# Shaping a minibinder against a bacterial BFN domain-containing protein

The target is a bacterial BFN domain-containing protein, or possibly one domain of it: MVDLEVVGIRLDQISQSPILLMKESGGSRHLALWIGAAEAASIAQARDGLTPPRPLTHDLLASVLVELGHPRPELVITEVVDGVWHGEMRLAGHTVTARPSDLVAVAVRLGATVTCPEELLEESGILLDESPQDEVERFKEFLDHVSPDDFED

The starting design is a helical minibinder of 70 residues: SERRRVRRRIRRLIRRARRMAREYPEAAPTFLLFVEFLRTNESFLNERHVDELEEAFEKFLRRVEEADAQ

Computed backbone of the complex, before any changes:
């Protein structure tokens, strides 16, 4: 198992969809996962530390895990099949399937580490070479077209 | 230096976006994604990039302000 770090959220130039970017610890390979806008905003909110007026579902889930004595569950991105990324939360002898975006949203709140099999990085890992101007242009386009509806589940 | 000036401008923009996320809850997801973008790209952004991002932010904020006034 390889530890992953959250690099940040990027935007796809064509679809404007959020991309969760994760990097192997101590290496240069990345996993780039297209995620929903709501999950991206939840991850960004947690990384920023801004407390919303009402707790998000990810806040509730993290609180339940802590209250039940599992503040450091095992959080794993397990595989990608036909472009769909799969993950698991493992705790107390149980395995719960989950979207990797939800695992990361919870992980950031708990300060827990997300891992993946070495084979997943070998098969699906990428090396990034992105231009700062391209990133700026993507965000400008996003801001020009975004609406509150984009963040609904 | 120029790098320090850019960093200060980015951090000021972040603080402003955080305030707007609190003031306009329906737009908070967008403001928070903007904060995330600024933080994760701080070291790569130059003054021209910051100028463009500030302009885009102000344009978006005006849309939010107009929607809220209805």
């Amino acid at each position: 198992m390889v530890d992953l770090e959250v690099v940040g959220i990027r935007l796809d130039q064509i679809s404007q969809s959020p991309i969760l970017l994760m990097k192997e610890s101590g290496g240069s390979r990345h996993l780039a996962l297209w995620i929903g806008a709501a999950e991206a905003a939840s991850i960004a909110q947690a990384r920023d530390g801004l407390t919303p007026p009402r707790p998000l579902t990810h806040d509730l889930l993290a609180s339940v895990l802590v209250e039940l004595g599992h503040p450091r569950p095992e959080l794993v991105i397990t595989e990608v099949v036909d472009g769909v990324w799969h993950g698991e939360m493992r705790l107390a002898g149980h395995t719960v399937t989950a979207r990797p975006s939800d695992l990361v949203a919870v992980a950031v709140r708990l300060g827990a580490t997300v891992t993946c099999p070495e084979e997943l990085l070998e098969e699906s890992g990428i090396l990034l070479d992105e231009s700062p101007q391209d990133e700026v242009e993507r965000f400008k386009e996003f801001l020009d077209h975004v609406s509150p509806d984009d963040f609904e589940d | 230096s120029e790098r320090r000036r850019v960093r200060r401008r980015i951090r000021r923009l972040i603080r402003r976006a955080r305030r707007m996320a609190r003031e306009y809850p329906e737009a908070a997801p967008t403001f928070l994604l903007f904060v995330e973008f600024l933080r994760t790209n701080e070291s790569f952004l130059n003054e021209r990039h910051v100028d463009e991002l500030e302009e885009a932010f102000e344009k978006f904020l005006r849309r939010v302000e107009e929607a809220d006034a209805q």

The site on the target includes a strand around Ile9, a helix running from Ala40 to Asp48, the loop at Leu50, and a mostly helical stretch from Pro132 to Phe151. The binder meets it mainly with its second and third helices.

All structures and outcomes here are computed, and none is measured. Each design is compared with the template, the best design so far, and every substitution is in the binder.

## Design 1: H49S and R63M

The binder's His49 hydrogen-bonds to target Gln133 and touches Val136, while its Arg63 hydrogen-bonds to the target backbone at Leu143, Asp144 and Val146. What happens when serine and methionine replace them?

The predicted effect is strongly negative, and no reliable bound arrangement emerges. Methionine's side chain cannot donate hydrogen bonds and serine has little reach, so either change could be responsible.

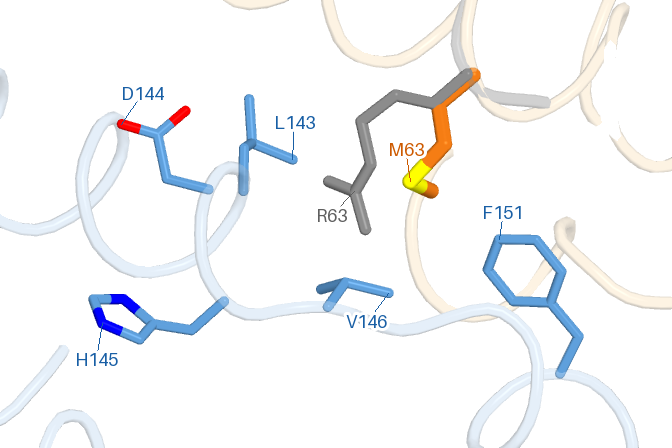
R63M beside target Leu143, Asp144 and Val146, with the old side chain gray, the new one orange and target residues blue. In every panel, a dashed line is a polar contact in that particular model; the description keeps to bonds found in a majority of the models.

## Design 2: L32G and F60Y

Binder Leu32 rests against target Gln45, Asp48 and Leu50, and Phe60 against target Leu143 and Val146. How does the design fare with one side chain removed and a hydroxyl added to the other?

The predicted effect is positive, and this becomes the template. Gly32 only grazes target Ala44, while Tyr60 keeps the old ring's partners. Binder Arg18 takes over from Arg22 against target Leu50, and binder Arg39 gains a hydrogen bond to the backbone of target Arg47. Removing leucine may let its neighbours settle closer, though neither substitution is tested alone.

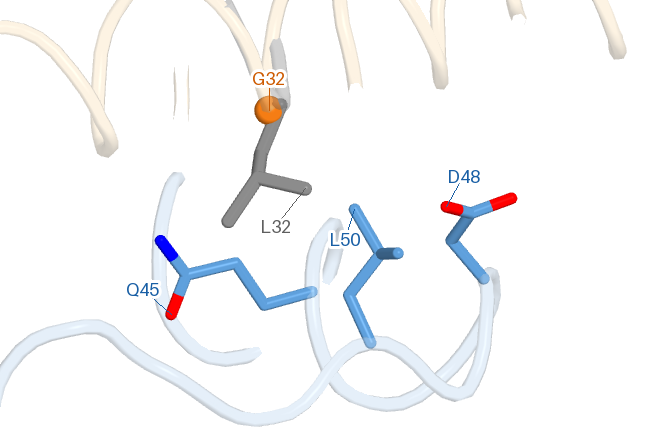
L32G with target Gln45, Asp48 and Leu50.

## Design 3: F44V and H49F

Binder Phe44 touches target Pro132, and His49 has its hydrogen bond to target Gln133. What do a smaller side chain at 44 and a nonpolar ring at 49 do?

The predicted effect is about neutral, so the template stays. Val44 still reaches Pro132, and Phe49 lies against target Pro132, Gln133 and Val136. The hydrogen bond seems dispensable, perhaps because a ring still covers this surface.

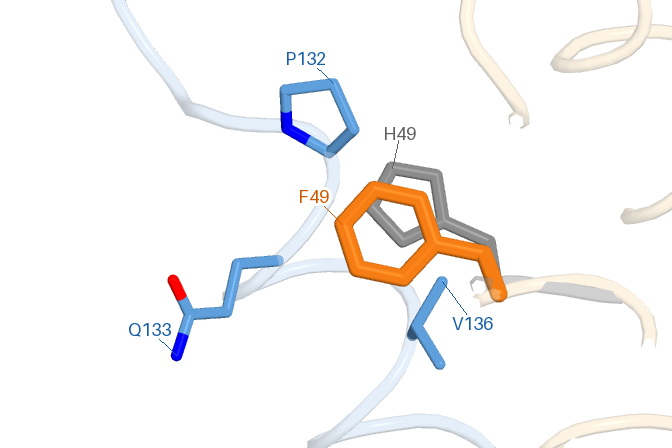
H49F with target Pro132, Gln133 and Val136.

## Design 4: E36N and R48Q

Binder Glu36 touches target Ile9 and Ala44 and forms a salt bridge with Arg47. Binder Arg48 just brushes target Gln133. What follows when both become neutral amides?

The predicted effect is large and negative. Asn36 still meets Ile9 and Ala44 but has no salt bridge, and Gln48 makes no consistent contact with the target. Since the old arginine did little at the interface, the lost charge at 36 is the likelier cause.

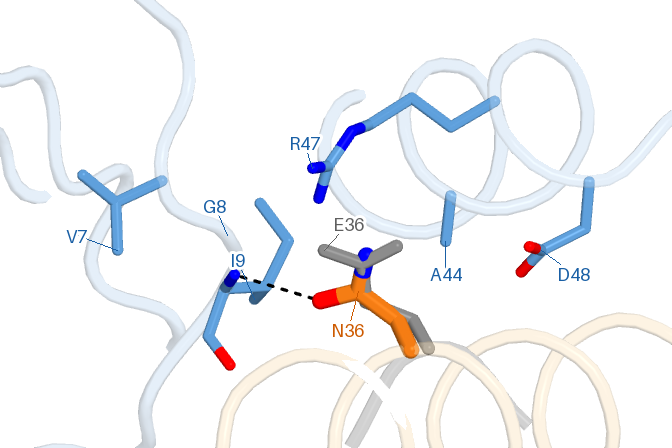
E36N with target Ile9, Ala44 and Arg47.

## Design 5: E36H and F57S

Binder Glu36 pairs with target Arg47, and Phe57 lightly touches target Leu143. How do histidine and serine compare?

Here the predicted effect is negative. His36 hydrogen-bonds to target Asp48 and the Ile9 backbone, and Ser57 stays marginal. However, the salt bridge to Arg47 disappears, as does the one from binder Arg18 to target Asp48. The new hydrogen bonds may not repay those losses, and removing the ring at 57 could also loosen the binder's fold.

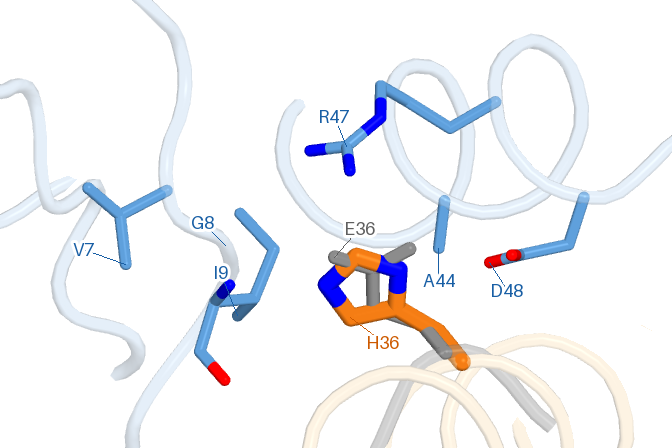
E36H with target Ile9, Ala44, Arg47 and Asp48.

## Design 6: E36D and F44Y

Binder Glu36 reaches target Ile9, Ala44 and Arg47, and Phe44 sits against target Pro132. What comes of shortening the acid and giving the ring a hydroxyl?

This pair has a positive predicted effect and is carried forward in the template. Asp36 keeps the Arg47 salt bridge and adds a hydrogen bond to the Ile9 backbone, while Tyr44 stays on Pro132. The shorter acid plausibly fits better between the target's strand and helix, although tyrosine may contribute too.

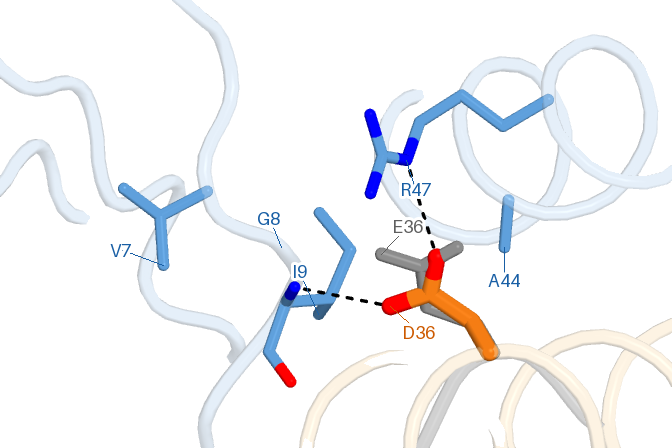
E36D with target Ile9, Ala44 and Arg47.

## Design 7: N41D and E52L

Binder Asn41 skims target Arg10. Binder Glu52 hydrogen-bonds to target Gln133 and pairs with Lys140, but also lies near the negatively charged Glu137. What if position 41 gains a charge and position 52 loses one?

On balance the predicted effect is negative. Asp41 forms a salt bridge with Arg10, while Leu52 touches target Val136 and gives up the polar links. Those links may be worth more than the new bridge and the relief from repulsion together.

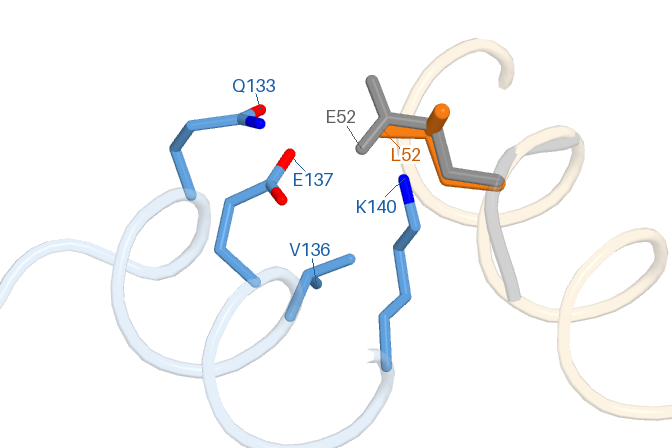
E52L with target Gln133, Val136, Glu137 and Lys140.

## Design 8: D36N and F57W

Binder Asp36 links the target's Ile9 backbone and Arg47, while Phe57 sits at the edge of target Leu143. How do a similarly sized amide and a larger ring perform?

A large negative effect is predicted. Asn36 hydrogen-bonds to both partners, but the salt bridge is gone. Trp57 presses against Leu143, which binder Phe34 no longer reaches, and binder Thr40 loses a hydrogen bond to target Arg10. Together with design 4, this suggests that charge matters at 36, though tryptophan could also crowd its neighbours.

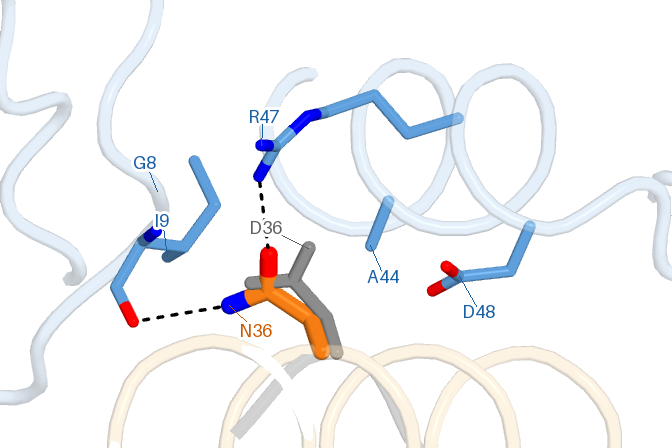
D36N with target Ile9, Ala44 and Arg47.

## Design 9: P29L and F37G

Binder Pro29 meets target Phe151, and Phe37 covers target Glu135, Val136 and Phe139. What happens with leucine and glycine in their places?

The predicted effect is sharply negative, and the binder cannot be placed with confidence. Glycine removes a broad nonpolar surface and tends to destabilize helices, which offers one explanation. Losing proline's rigid shape offers another.

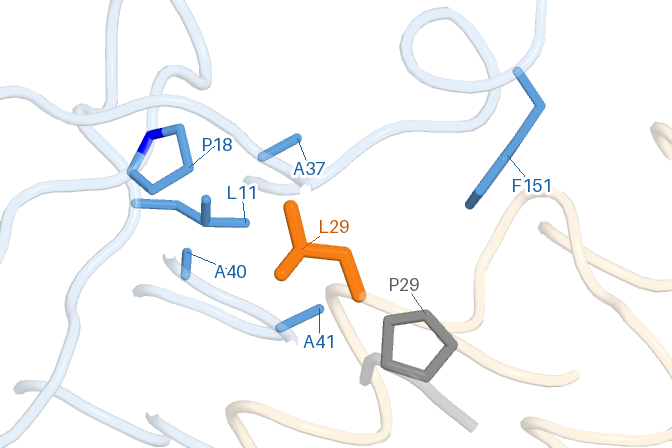
P29L with target Ala40, Ala41 and Phe151.

## Design 10: F37S and F57L

Binder Phe37 lies across target Glu135, Val136 and Phe139, whereas Phe57 only fringes target Leu143. What is the result of exchanging both rings for smaller groups?

The result is a strongly negative predicted effect. Ser37 retains only Phe139, and Leu57 remains peripheral. Binder Thr40 trades its bond with target Arg10 for one with the Val7 backbone. Serine probably leaves the patch underfilled, although leucine may share the blame.

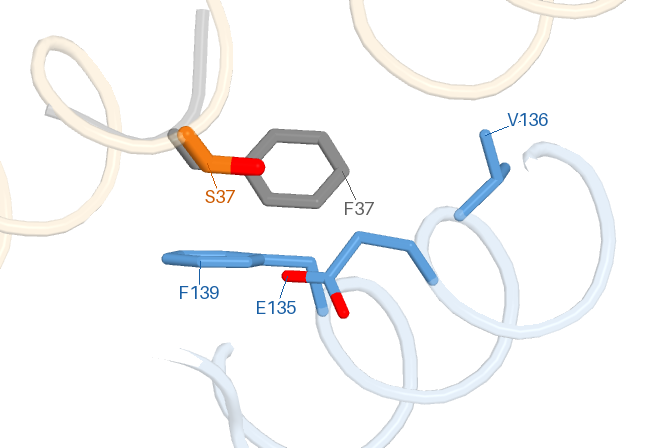
F37S with target Glu135, Val136 and Phe139.

## Design 11: F37Y and R39Y

Binder Phe37 has the same partners as before. Binder Arg39 forms a salt bridge with target Asp48 and hydrogen-bonds to the Arg47 backbone. What does tyrosine do at each position?

The predicted effect is negative by a wide margin. Tyr37 keeps target Glu135 and Phe139 but loses Val136, and Tyr39 finds no lasting partner. Losing arginine's polar links could explain much of this, so the cost of the hydroxyl at 37 remains uncertain.

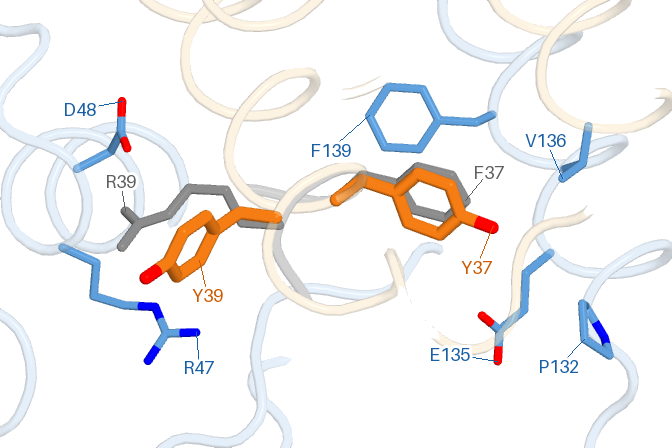
F37Y and R39Y with target Arg47, Asp48, Glu135, Val136 and Phe139.

## Design 12: P29K and R63K

Binder Pro29 touches target Phe151, and Arg63 bonds to the target backbone at Leu143, Asp144 and Val146. How does lysine serve in both places?

For this pair, the predicted effect is strongly negative. Lys63 preserves the backbone bonds, but Lys29 leaves Phe151 for target Ala41, which binder Leu33 stops touching. That points tentatively to position 29, where compact proline may fit better than either leucine or lysine.

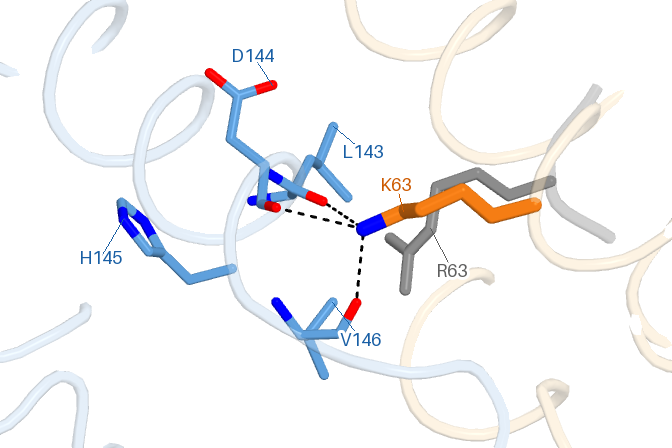
R63K with target Leu143, Asp144 and Val146.

## Design 13: L45F and L53Q

Binder Leu45, in a loop, makes glancing contact with target Val136, and Leu53 sits firmly against it. What if the first grows and the second turns polar?

The predicted effect is heavily negative, with no dependable model of the complex. Glutamine may be a poor partner for nonpolar valine, or phenylalanine may disturb the loop.

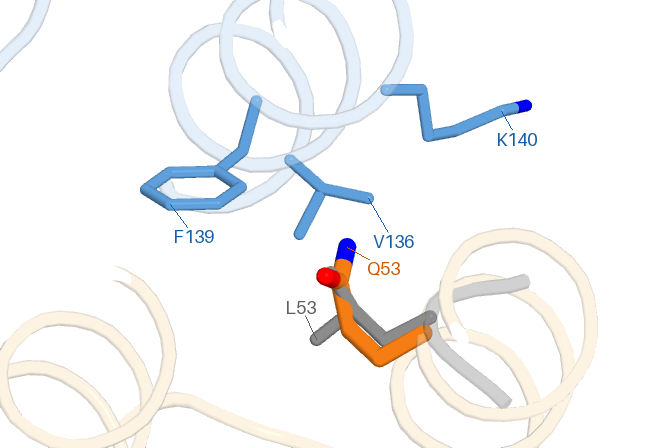
L53Q with target Val136, Phe139 and Lys140, the variant overlaid on the earlier design's pose.

## Design 14: F37D and K59R

Binder Phe37 adjoins target Glu135, Val136 and Phe139, and Lys59 forms a salt bridge with target Asp144. Where do aspartate and arginine take the design?

They give a negative predicted effect. Arg59 keeps the salt bridge, while Asp37 touches only Phe139 and brings its negative charge near Glu135. Lost coverage and repulsion are likely causes, though the contacts do not explain why the setback is milder than with serine or tyrosine at 37.

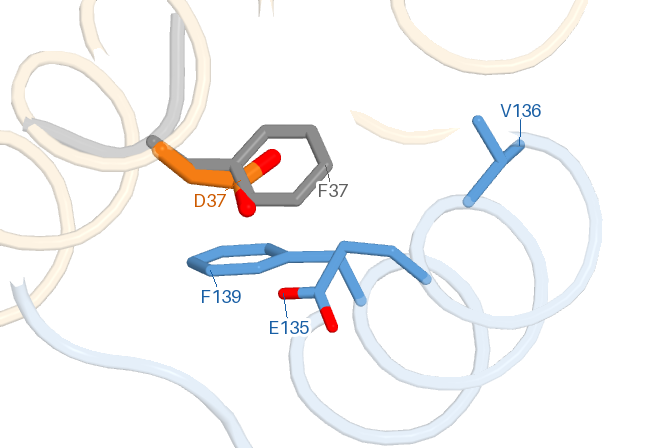
F37D with target Glu135, Val136 and Phe139.

## Design 15: G32Y and N41M

Binder Gly32 hardly reaches target Ala44 and Leu50, and Asn41 only skims target Arg10. What happens when both positions receive larger side chains?

The predicted effect is large and positive, making this the template. Tyr32 lies against target Ala44, Gln45 and Leu50, while Met41 spans target Arg10, Pro132 and Glu135. Binder Thr40 also gains contact with target Gly8. Both substitutions appear to fill unused space, and their contributions cannot be separated. Design 2 therefore need not mean that position 32 favors a small residue.

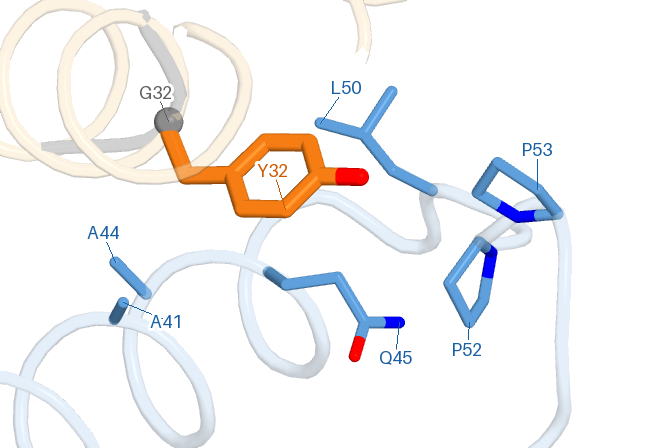
G32Y with target Ala44, Gln45 and Leu50.

## Design 16: V35Y and L53K

Binder Val35 touches target Asp48, and Leu53 touches target Val136. How do a bulky ring and a positive charge fare here?

A strongly negative effect is predicted, and the binder's placement becomes uncertain. Tyrosine may be too large at 35. Lysine also puts a polar group by Val136, as glutamine did in design 13, suggesting that position 53 prefers a nonpolar side chain.

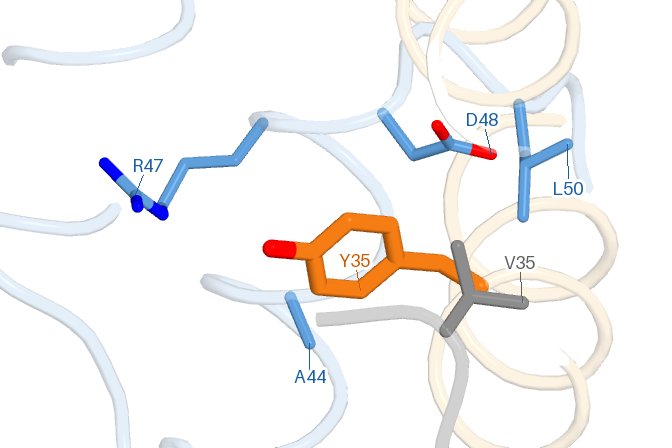
V35Y with target Ala44, Arg47, Asp48 and Leu50, the variant overlaid on the earlier design's pose.

## Design 17: Y32S and L33K

Binder Tyr32 covers target Ala44, Gln45 and Leu50, while Leu33 nestles among target Ile9, Ala40, Ala41, Phe142 and Phe151. What do serine and lysine make of these positions?

The predicted effect is strongly negative. The binder shifts, Ser32 has no stable contact, and Lys33 lies against target Phe139 and Phe142. Binder Arg18 also loses its salt bridge to target Asp48. Since glycine was tolerated at 32, a charge in the nonpolar pocket around 33 is the likelier cause.

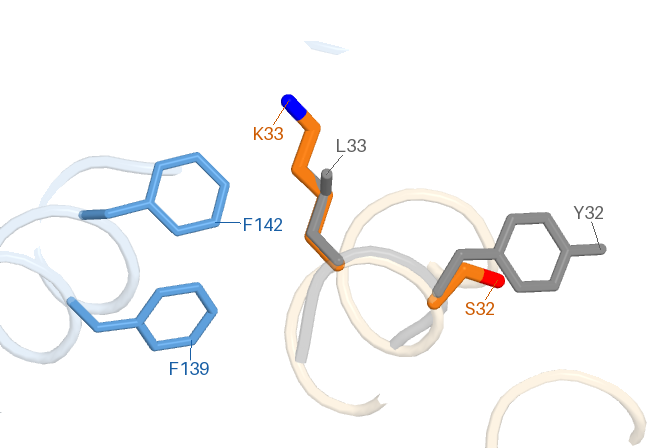
L33K and Y32S with target Phe139 and Phe142, the old binder overlaid on the new pose.

## What does this target want from a binder?

Design 15 is the best overall, with a confidently modelled interface and a large positive predicted effect relative to the start. It carries L32Y, E36D, N41M, F44Y and F60Y.

Its sequence is: SERRRVRRRIRRLIRRARRMAREYPEAAPTFYLFVDFLRTMESYLNERHVDELEEAFEKYLRRVEEADAQ

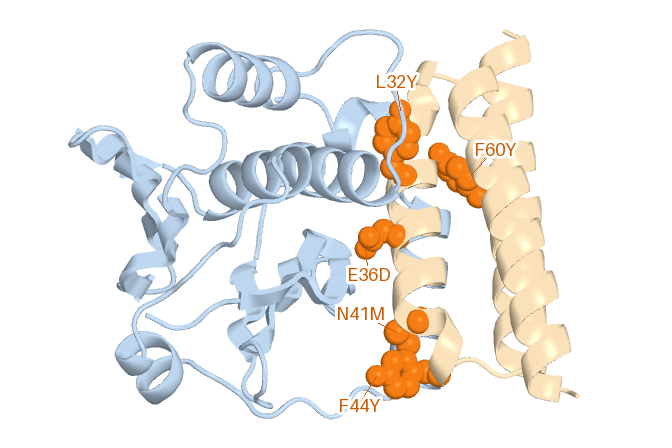
The final complex, with the target pale blue, the binder pale orange and the side chains that differ from the start as orange spheres.

Because substitutions come in pairs, preferences at single positions remain inferences. The predictions favor a nonpolar centre on the binder: Leu33 in the pocket by target Ile9 and Phe142, Phe37 over target Val136 and Phe139, and Leu53 against target Val136. Around it, they favor compact Pro29, space-filling Tyr32 and Met41, and Tyr60 against target Leu143 and Val146. Positions 44 and 49 appear more forgiving.

Among polar contacts, the predictions favor an acid at binder position 36, preferably aspartate, facing target Arg47. The best design also retains Arg18 and Arg39 against target Asp48, Glu52 against target Lys140, Lys59 against target Asp144, and Arg63 bonded to the target backbone. The changes to avoid, on these predictions, are neutralizing position 36, replacing the phenylalanine at 37 with a small or polar residue, and putting polar or charged side chains at 33 or 53.